# A nanobody against a Mesorhizobium DUF982 protein

Our target was a DUF982 domain-containing protein from Mesorhizobium: MRSFSSPVYVRTDRLGLCYGVDHVQKAAEQLRKWSKRGPRWHKAMILCQSALEGDPIDPQIIRKAFQAAAKEADMLFPSD

Our starting binder was this nanobody: QVQLQESGGGLVQAGGSLRLSCAGSGRTLSDYIVAWFRQAPGKEREFVSSIYVSSGITVYRDSVKGRFTIARDNAANAVYLQMNSLKPEDTAVYYCAANDVDILKMYWGQGTQVTVSS

Structure prediction before any mutation:
């Protein structure tokens, strides 16, 4: 299981609603849906895919990369 | 299905340079994120650099920034990793991988050995 230490909350199609991303598979699924694909999206996607192929990547590194990709894509939901 | 063939590895003195090549066949690499990973004996495989071939967007691990350059050659259907200022800690088997982000599938080459002697 490649679980994050805490969820990263992202925007949904519905205004005011968010979705908690708490592990690598969910992060990869969210990334592929996003249309803004800059350098942080790129890094997050390759790290997610590498972990899913069995590379022993620390999930907290992936969480940080995913959070940065969400911010880059304007998909990060304000936490708390 | 894309197939990948790495080449360009070898033995080089510290401070030297090598250029790795990742040639694609079966599919154009322009549909993929192409990445280089490396694995030294007794260590975990680690990300080195990647390029989103269609856009040219690149990513580097911090320890190789300024020394390594990833580039595409669309006419040759290939991606290159130019490695300069090589250090003994760069010694590893280098793997090329193509990431199909639409189906979440990676395709791997067989690896090429890079050895940097002090």
């Amino acid at each position: 299981m490649r679980s994050f230490s805490s969820p990263v909350y992202v925007r949904t199609d519905r205004l005011g609603l968010c979705y908690g991303v708490d592990h690598v598979q969910k992060a990869a699924e969210q990334l592929r849906k996003w249309s803004k694909r800059g350098p942080r999206w790129h890094k997050a996607m390759i790290l997610c895919q590498s972990a899913l192929e069995g590379d022993p990547i620390d999930p907290q590194i992936i969480r940080k990369a995913f959070q940065a990709a969400a911010k880059e894509a304007d998909m990060l939901f304000p936490s708390d | 299905q894309v197939q990948l063939q790495e080449s360009g590895g070898g033995l080089v003195q510290a401070g030297g340079s090598l250029r790795l090549s990742c040639a694609g066949s079966g599919r154009t690499l322009s549909d993929y994120i192409v990445a280089w990973f490396r694995q030294a004996p007794g260590k975990e495989r680690e990300f080195v650099s990647s390029i989103y071939v269609s856009s040219g967007i690149t990513v580097y691990r911090d320890s190789v920034k300024g020394r390594f350059t990833i580039a595409r050659d669309n006419a040759a259907n290939a991606v290159y990793l130019q490695m300069n200022s090589l250090k003994p800690e760069d010694t590893a088997v280098y793997y090329c991988a193509a990431n199909d982000v639409d189906i979440l599938k990676m395709y791997w080459g067989q690896g090429t050995q890079v050895t940097v002697s002090s």

We numbered each chain sequentially, without an antibody numbering scheme. The site was mostly helical, running along the target from P39 to E53, with R32 nearby and loop residues at either end. The nanobody's CDR1 and CDR2 gathered around target W41 and H42, its CDR3 reached across R32, M45 and Q49, and its framework met the far end near D55.

Every structure and binding effect you will meet here came from computation, with nothing measured. Each round modified the best design so far, the incumbent, and was judged against it.

## The CDRs along the helical face

We began by altering the binder with D102F, and its predicted grip loosened. Both residues hydrogen-bonded to target R32 through the backbone, so the contacts did not explain the loss. A phenyl ring may simply have been a poor neighbour for the arginines there.

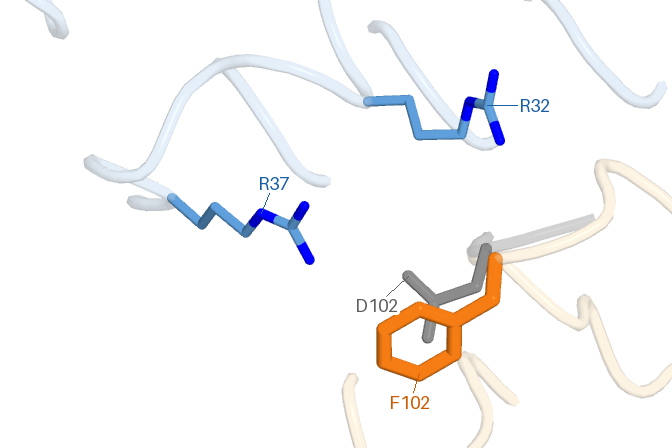
Binder D102F near target R32 and R37, with the old side chain gray, the new one orange and target residues blue. These views use one predicted model apiece and draw its polar contacts as dashes; only those that persist from model to model count as bonds in the text.

Here was the call for S50D: predicted binding was far down. The binder's serine had hydrogen-bonded to target H42, and with aspartate the model could not settle on a complex. Burying a charge in place of a small hydroxyl was probably too costly.

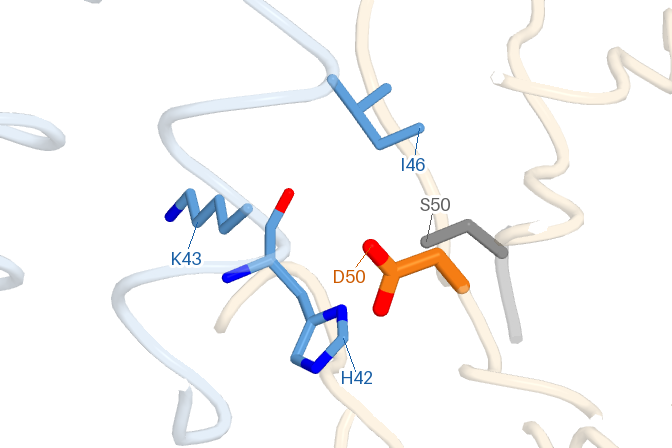
Binder S50D with target H42, K43 and I46.

Next came L104H, and the computed verdict was a heavy loss. The leucine had rested against target A28, R32 and M45, whereas the histidine variant had no reliable placement. That patch of methyl, methylene and thioether groups presumably disfavoured a polar ring.

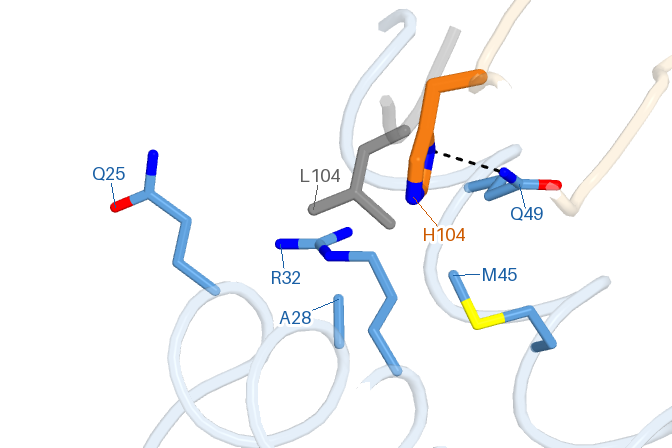
Binder L104H with target A28, R32, M45 and Q49.

As a result of I33S, predicted affinity decreased sharply. The isoleucine had lain against the rings of target W41 and H42. Serine offers little nonpolar surface to cover them, which may be why no convincing complex emerged.

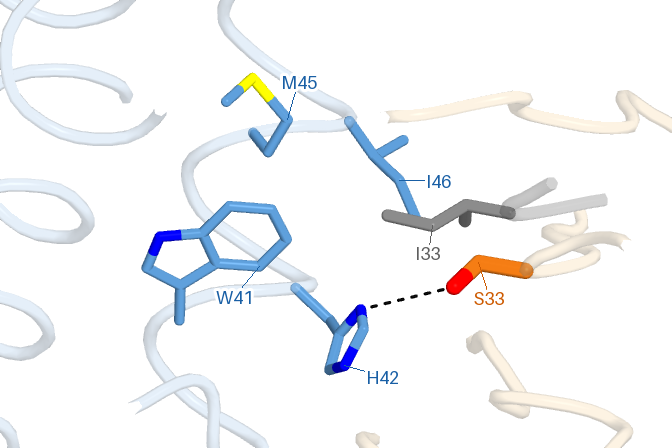
Binder I33S with target W41, H42, M45 and I46.

Per the model, S50D together with L104R severely impaired recognition of the target. The pair replaced both the hydrogen-bonding partner of target H42 and the leucine beside target M45, leaving the binding mode uncertain. S50D had done as much alone, so we learned little about the arginine.

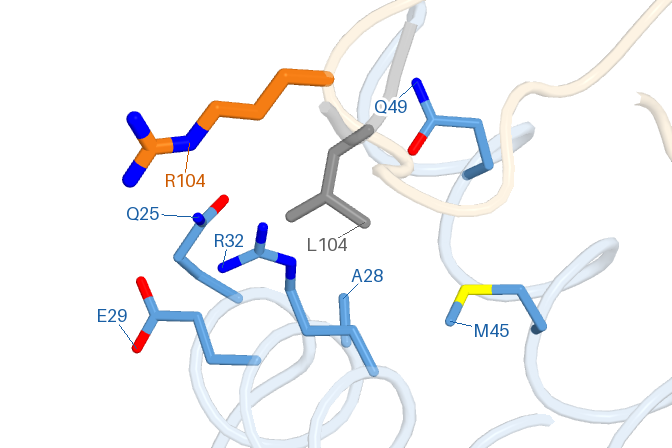
Binder L104R, laid onto the incumbent's pose, near target E29, R32 and M45.

## Around target W41 and H42

We then altered the binder with Y52K, and its modelled grip loosened greatly. The tyrosine had leaned on target W41; the lysine variant found no dependable position. A flexible cation was likely a poor replacement for a flat ring, especially near target R37.

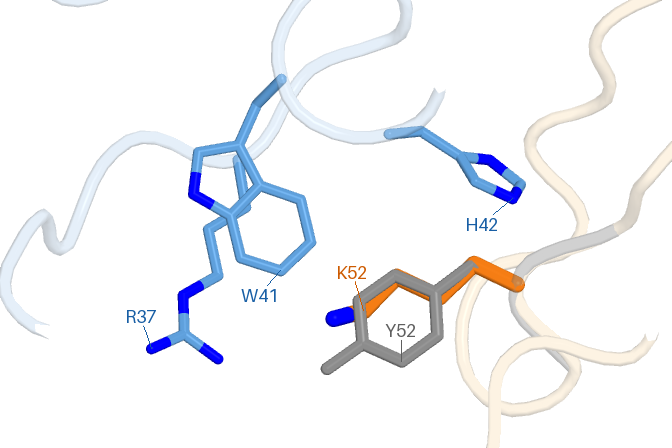
Binder Y52K, laid onto the incumbent's pose, near target R37, W41 and H42.

The call for Y52W was that predicted binding fell steeply. Here too, the tyrosine's contact with target W41 gave way to an uncertain complex. Aromatic character was apparently not enough, and the tyrosine's size or hydroxyl may have mattered.

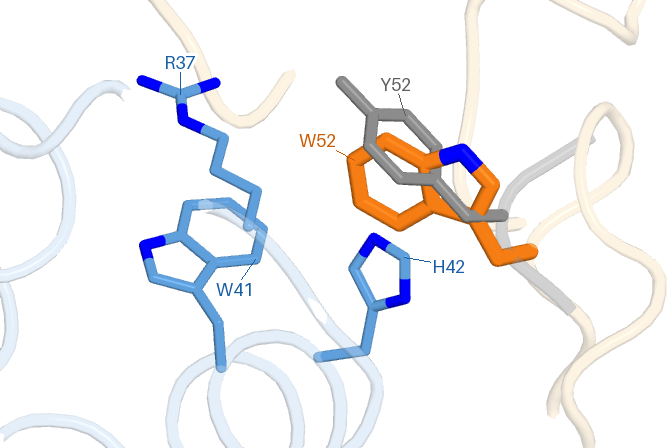
Binder Y52W with target R37, W41 and H42.

For Y52N, V101P, K105Y and M106V together, the computed verdict was a large loss. Binder Y52 and V101 had both touched target W41, V101 also met M45, and M106 lay against Q49 and E53, while K105 only grazed Q49. No trustworthy complex remained, and we could not single out a cause.

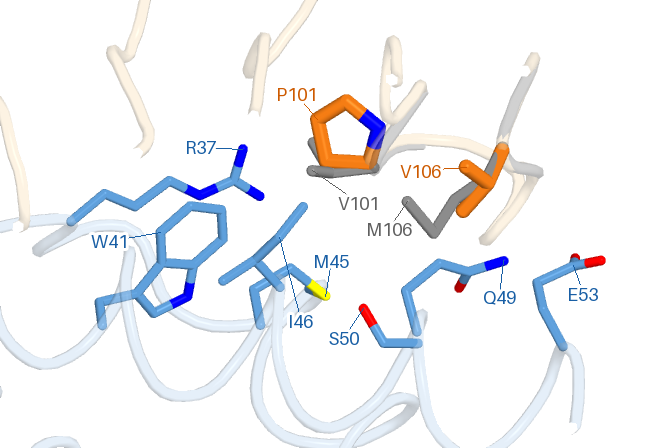
Binder V101P and M106V, laid onto the incumbent's pose, with target W41, M45, Q49 and E53.

As a result of I57S and L104F, predicted affinity increased. Position 57 gave up its contacts with target G38 and P39, but kept its backbone hydrogen bond to H42 and added a second bond and close packing there. The phenylalanine retained target A28 and M45, left R32, and reached Q49 and L52.

A hydroxyl suits a histidine, and a larger hydrophobe suits that patch, so either could have helped. Both substitutions entered the new incumbent.

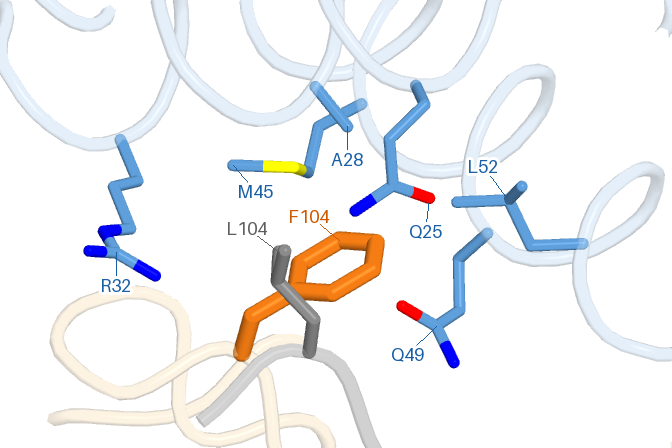
Binder L104F with target A28, R32, M45, Q49 and L52.

Per the model, Y52W, S57W, N99S and D102E together impaired recognition. This time W52 did sit in a defined complex, touching target H42 but no longer W41. W57 traded the hydrogen bonds to H42 for contact with G38 and P39, and binder I33 lost W41 and M45.

Binder S99 turned packing against target Q49 into a hydrogen bond, and E102 preserved the incumbent's salt bridge to R37. Those contacts apparently could not offset the losses around W41 and H42.

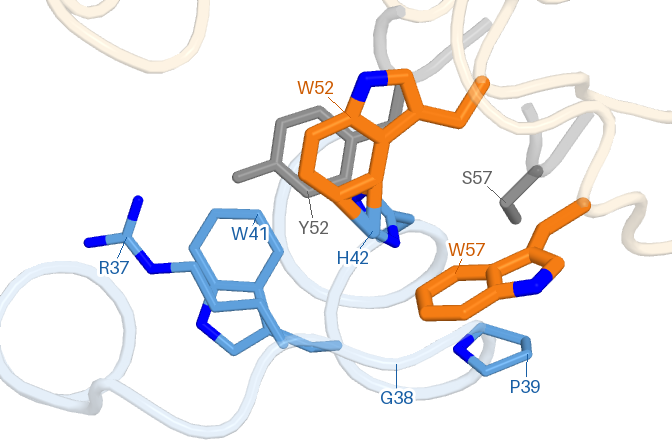
Binder Y52W and S57W with target G38, P39, W41 and H42.

## The target's R37 to P39 stretch and the surface under CDR3

We altered the binder with S55I, and its predicted grip tightened. The serine had made no lasting contact, whereas the isoleucine settled against target G38. Glycine leaves its backbone exposed, and a branched hydrocarbon plausibly covered it well.

Elsewhere, binder S57 gained target P39 and binder R61 formed a salt bridge with target D55, though F104 lost M45. We carried S55I forward.

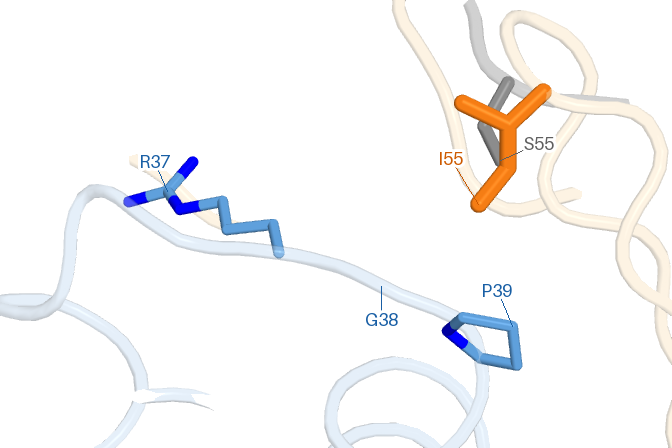
Binder S55I with target R37, G38 and P39.

Here was the call for I33S, Y52N, S57R and F104N: predicted binding dropped a long way. These replaced three residues around target H42, along with the ring against A28, R32, Q49 and L52, and the model lost any clear binding mode. I33S had been enough to do that earlier, so the others could not be judged separately.

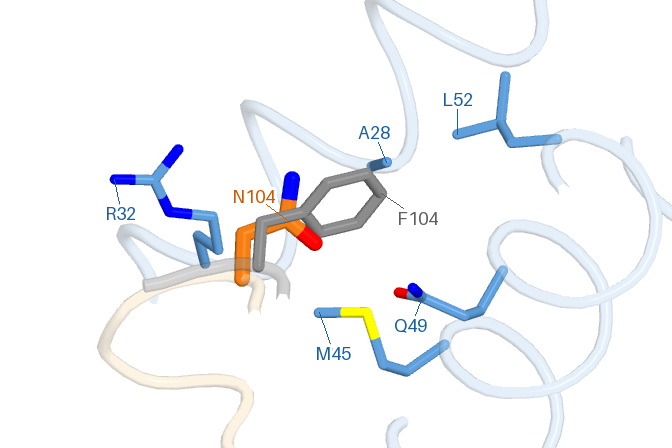
Binder F104N, laid onto the incumbent's pose, with target A28, R32, Q49 and L52.

Next we took T58Q, D102N, I103T and M106W together, and the computed verdict was a gain. The tryptophan kept methionine's contact with target Q49 and extended to I46. Position 58 still only brushed H42, position 103 still had no stable partner, and N102 gave up both the backbone bond to R32 and the salt bridge to R37.

The neighbours shifted too. Binder V101 gained a backbone hydrogen bond to target R37, and F104 exchanged A28 for W41 and M45, while I33 and V101 lost M45. The broad indole was a plausible contributor, but no variant isolated it. All four substitutions joined the incumbent.

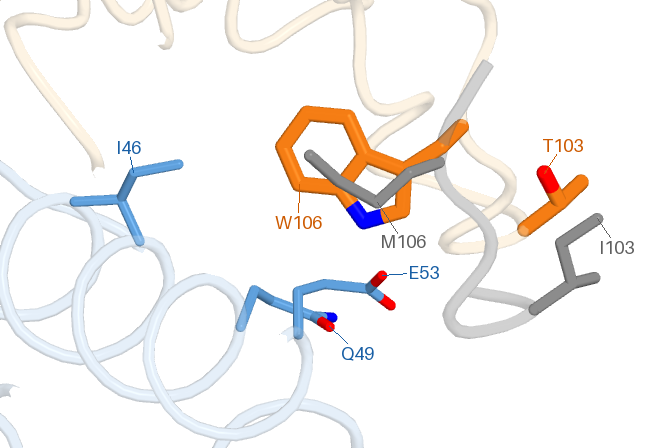
Binder M106W and I103T with target I46, Q49 and E53.

As a result of V101Y, predicted affinity decreased greatly. The valine had nestled against target W41 while its backbone bonded to R37. The tyrosine variant could not be placed with confidence, perhaps because its ring was too large for that space.

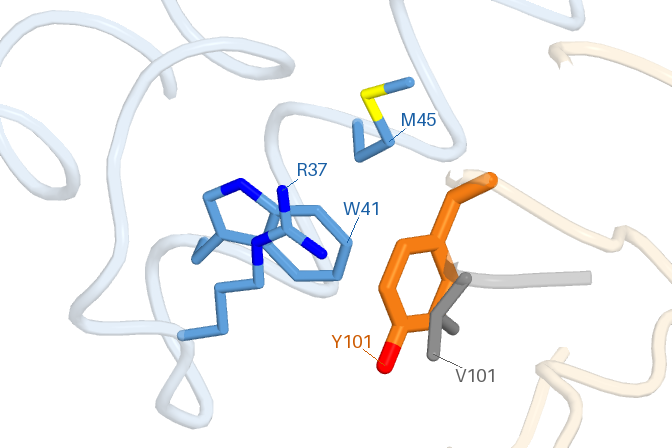
Binder V101Y, laid onto the incumbent's pose, with target R37, W41 and M45.

Per the model, F104R badly impaired recognition. The phenylalanine had sat among target R32, R37, W41 and M45, and with arginine no credible complex formed. We inferred a double penalty: nonpolar packing was removed, and a positive charge arrived beside two others.

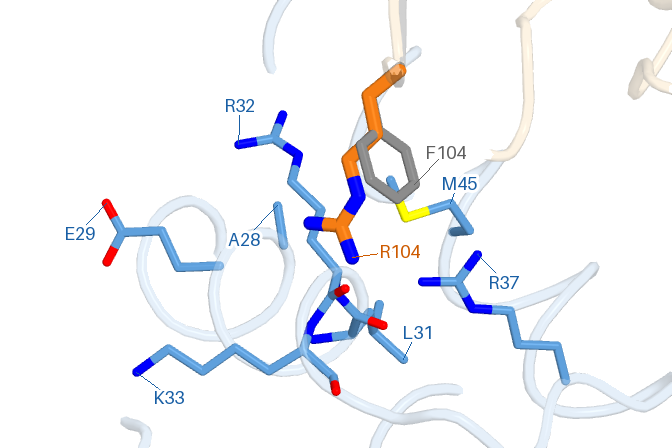
Binder F104R, laid onto the incumbent's pose, near target R32, K33, R37 and M45.

## CDR1 and its neighbours at the interface

We altered the binder with V34F, and its modelled grip tightened. Neither residue made sustained contact with the target. Next door, however, binder I33 gained target M45 and I46, and farther off binder E44 met G54. Binder V59 and W106 lost target I46, and binder F47 lost a backbone bond to target D55.

The effect was presumably indirect, with the larger side chain adjusting how CDR1 sat. V34F stayed in the incumbent.

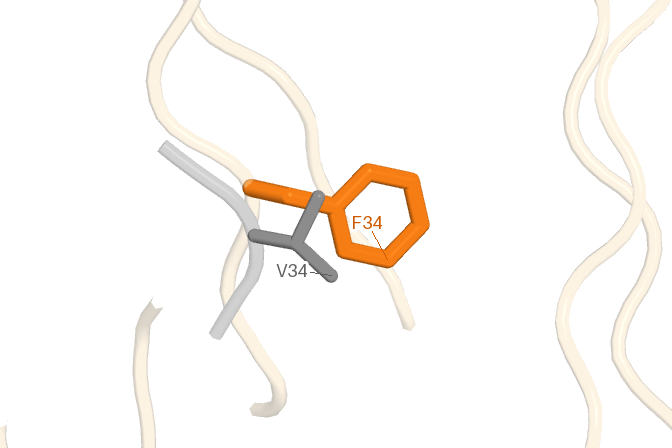
Binder V34F, with no target residue close enough to be drawn.

The call for F104D was that predicted binding was far down. The ring's contacts with target R32, W41 and M45 disappeared, and the nanobody docked differently, with the aspartate unfavourably close to target E72. Negative charge thus did no better than positive, which suggested that this position needed nonpolar bulk.

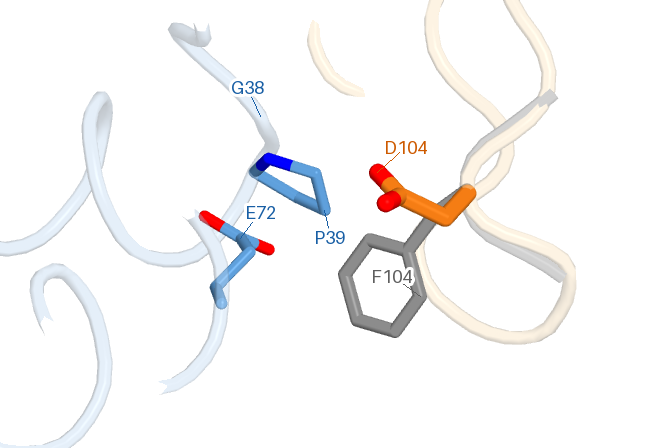
Binder F104D, with the previous binder laid onto the new pose, near target G38, P39 and E72.

For V59H, the computed verdict was a severe loss. The valine had pressed against target H42 and K43, and the histidine variant had no well-defined binding mode. A larger, polar ring may have crowded H42 and the hydrogen bonds around it.

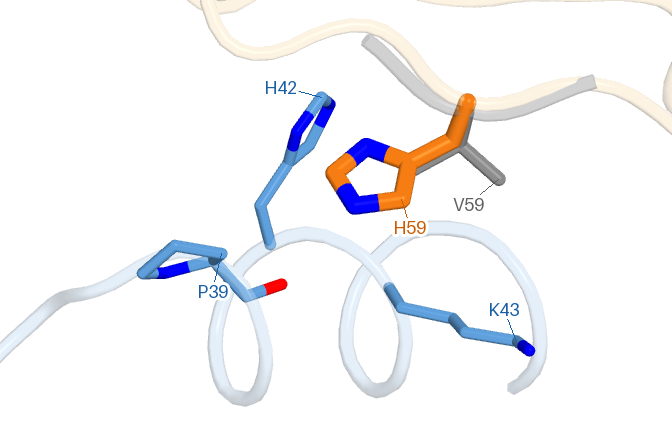
Binder V59H, laid onto the incumbent's pose, with target P39, H42 and K43.

## The whole interface

The best design overall was the one produced by the V34F round: QVQLQESGGGLVQAGGSLRLSCAGSGRTLSDYIFAWFRQAPGKEREFVSSIYVSIGSQVYRDSVKGRFTIARDNAANAVYLQMNSLKPEDTAVYYCAANDVNTFKWYWGQGTQVTVSS

It carried V34F, S55I, I57S, T58Q, D102N, I103T, L104F and M106W. It was predicted to bind far better than the starting nanobody, and its interface was modelled with confidence.

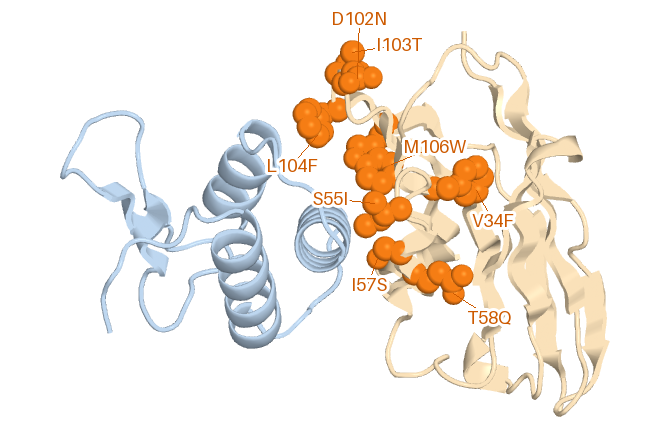
The final complex, with the target pale blue, the binder pale orange and side chains that differ from the start as orange spheres.

So what did this target want? The predictions favoured enclosing its W41 and H42 with closely fitted side chains: compact hydrophobes at binder positions 33, 59 and 101, tyrosine at 52, and small hydroxyls at 50 and 57 to hydrogen-bond with H42. They also favoured a nonpolar residue at binder 104, leucine or phenylalanine, against target R32 and M45.

Around that core, the model preferred isoleucine at binder 55 over target G38 and P39, and phenylalanine at 34, behind the contact surface. Tryptophan at 106 met target Q49, although it arrived with other substitutions. Framework residues F37 and F47 covered the helix near target S50, and binder R45 and R61 paired with target E53 and D55, but none of these was varied.

The predictions argued against charge at binder 50, 52 or 104, a polar ring at 104, shrinking 33 to serine, and larger rings at 52, 59 or 101. The salt bridge from binder 102 appeared dispensable, though phenylalanine there was disfavoured. Above all, they favoured preserving the snug fit around target W41 and H42 while adding contact at its edges.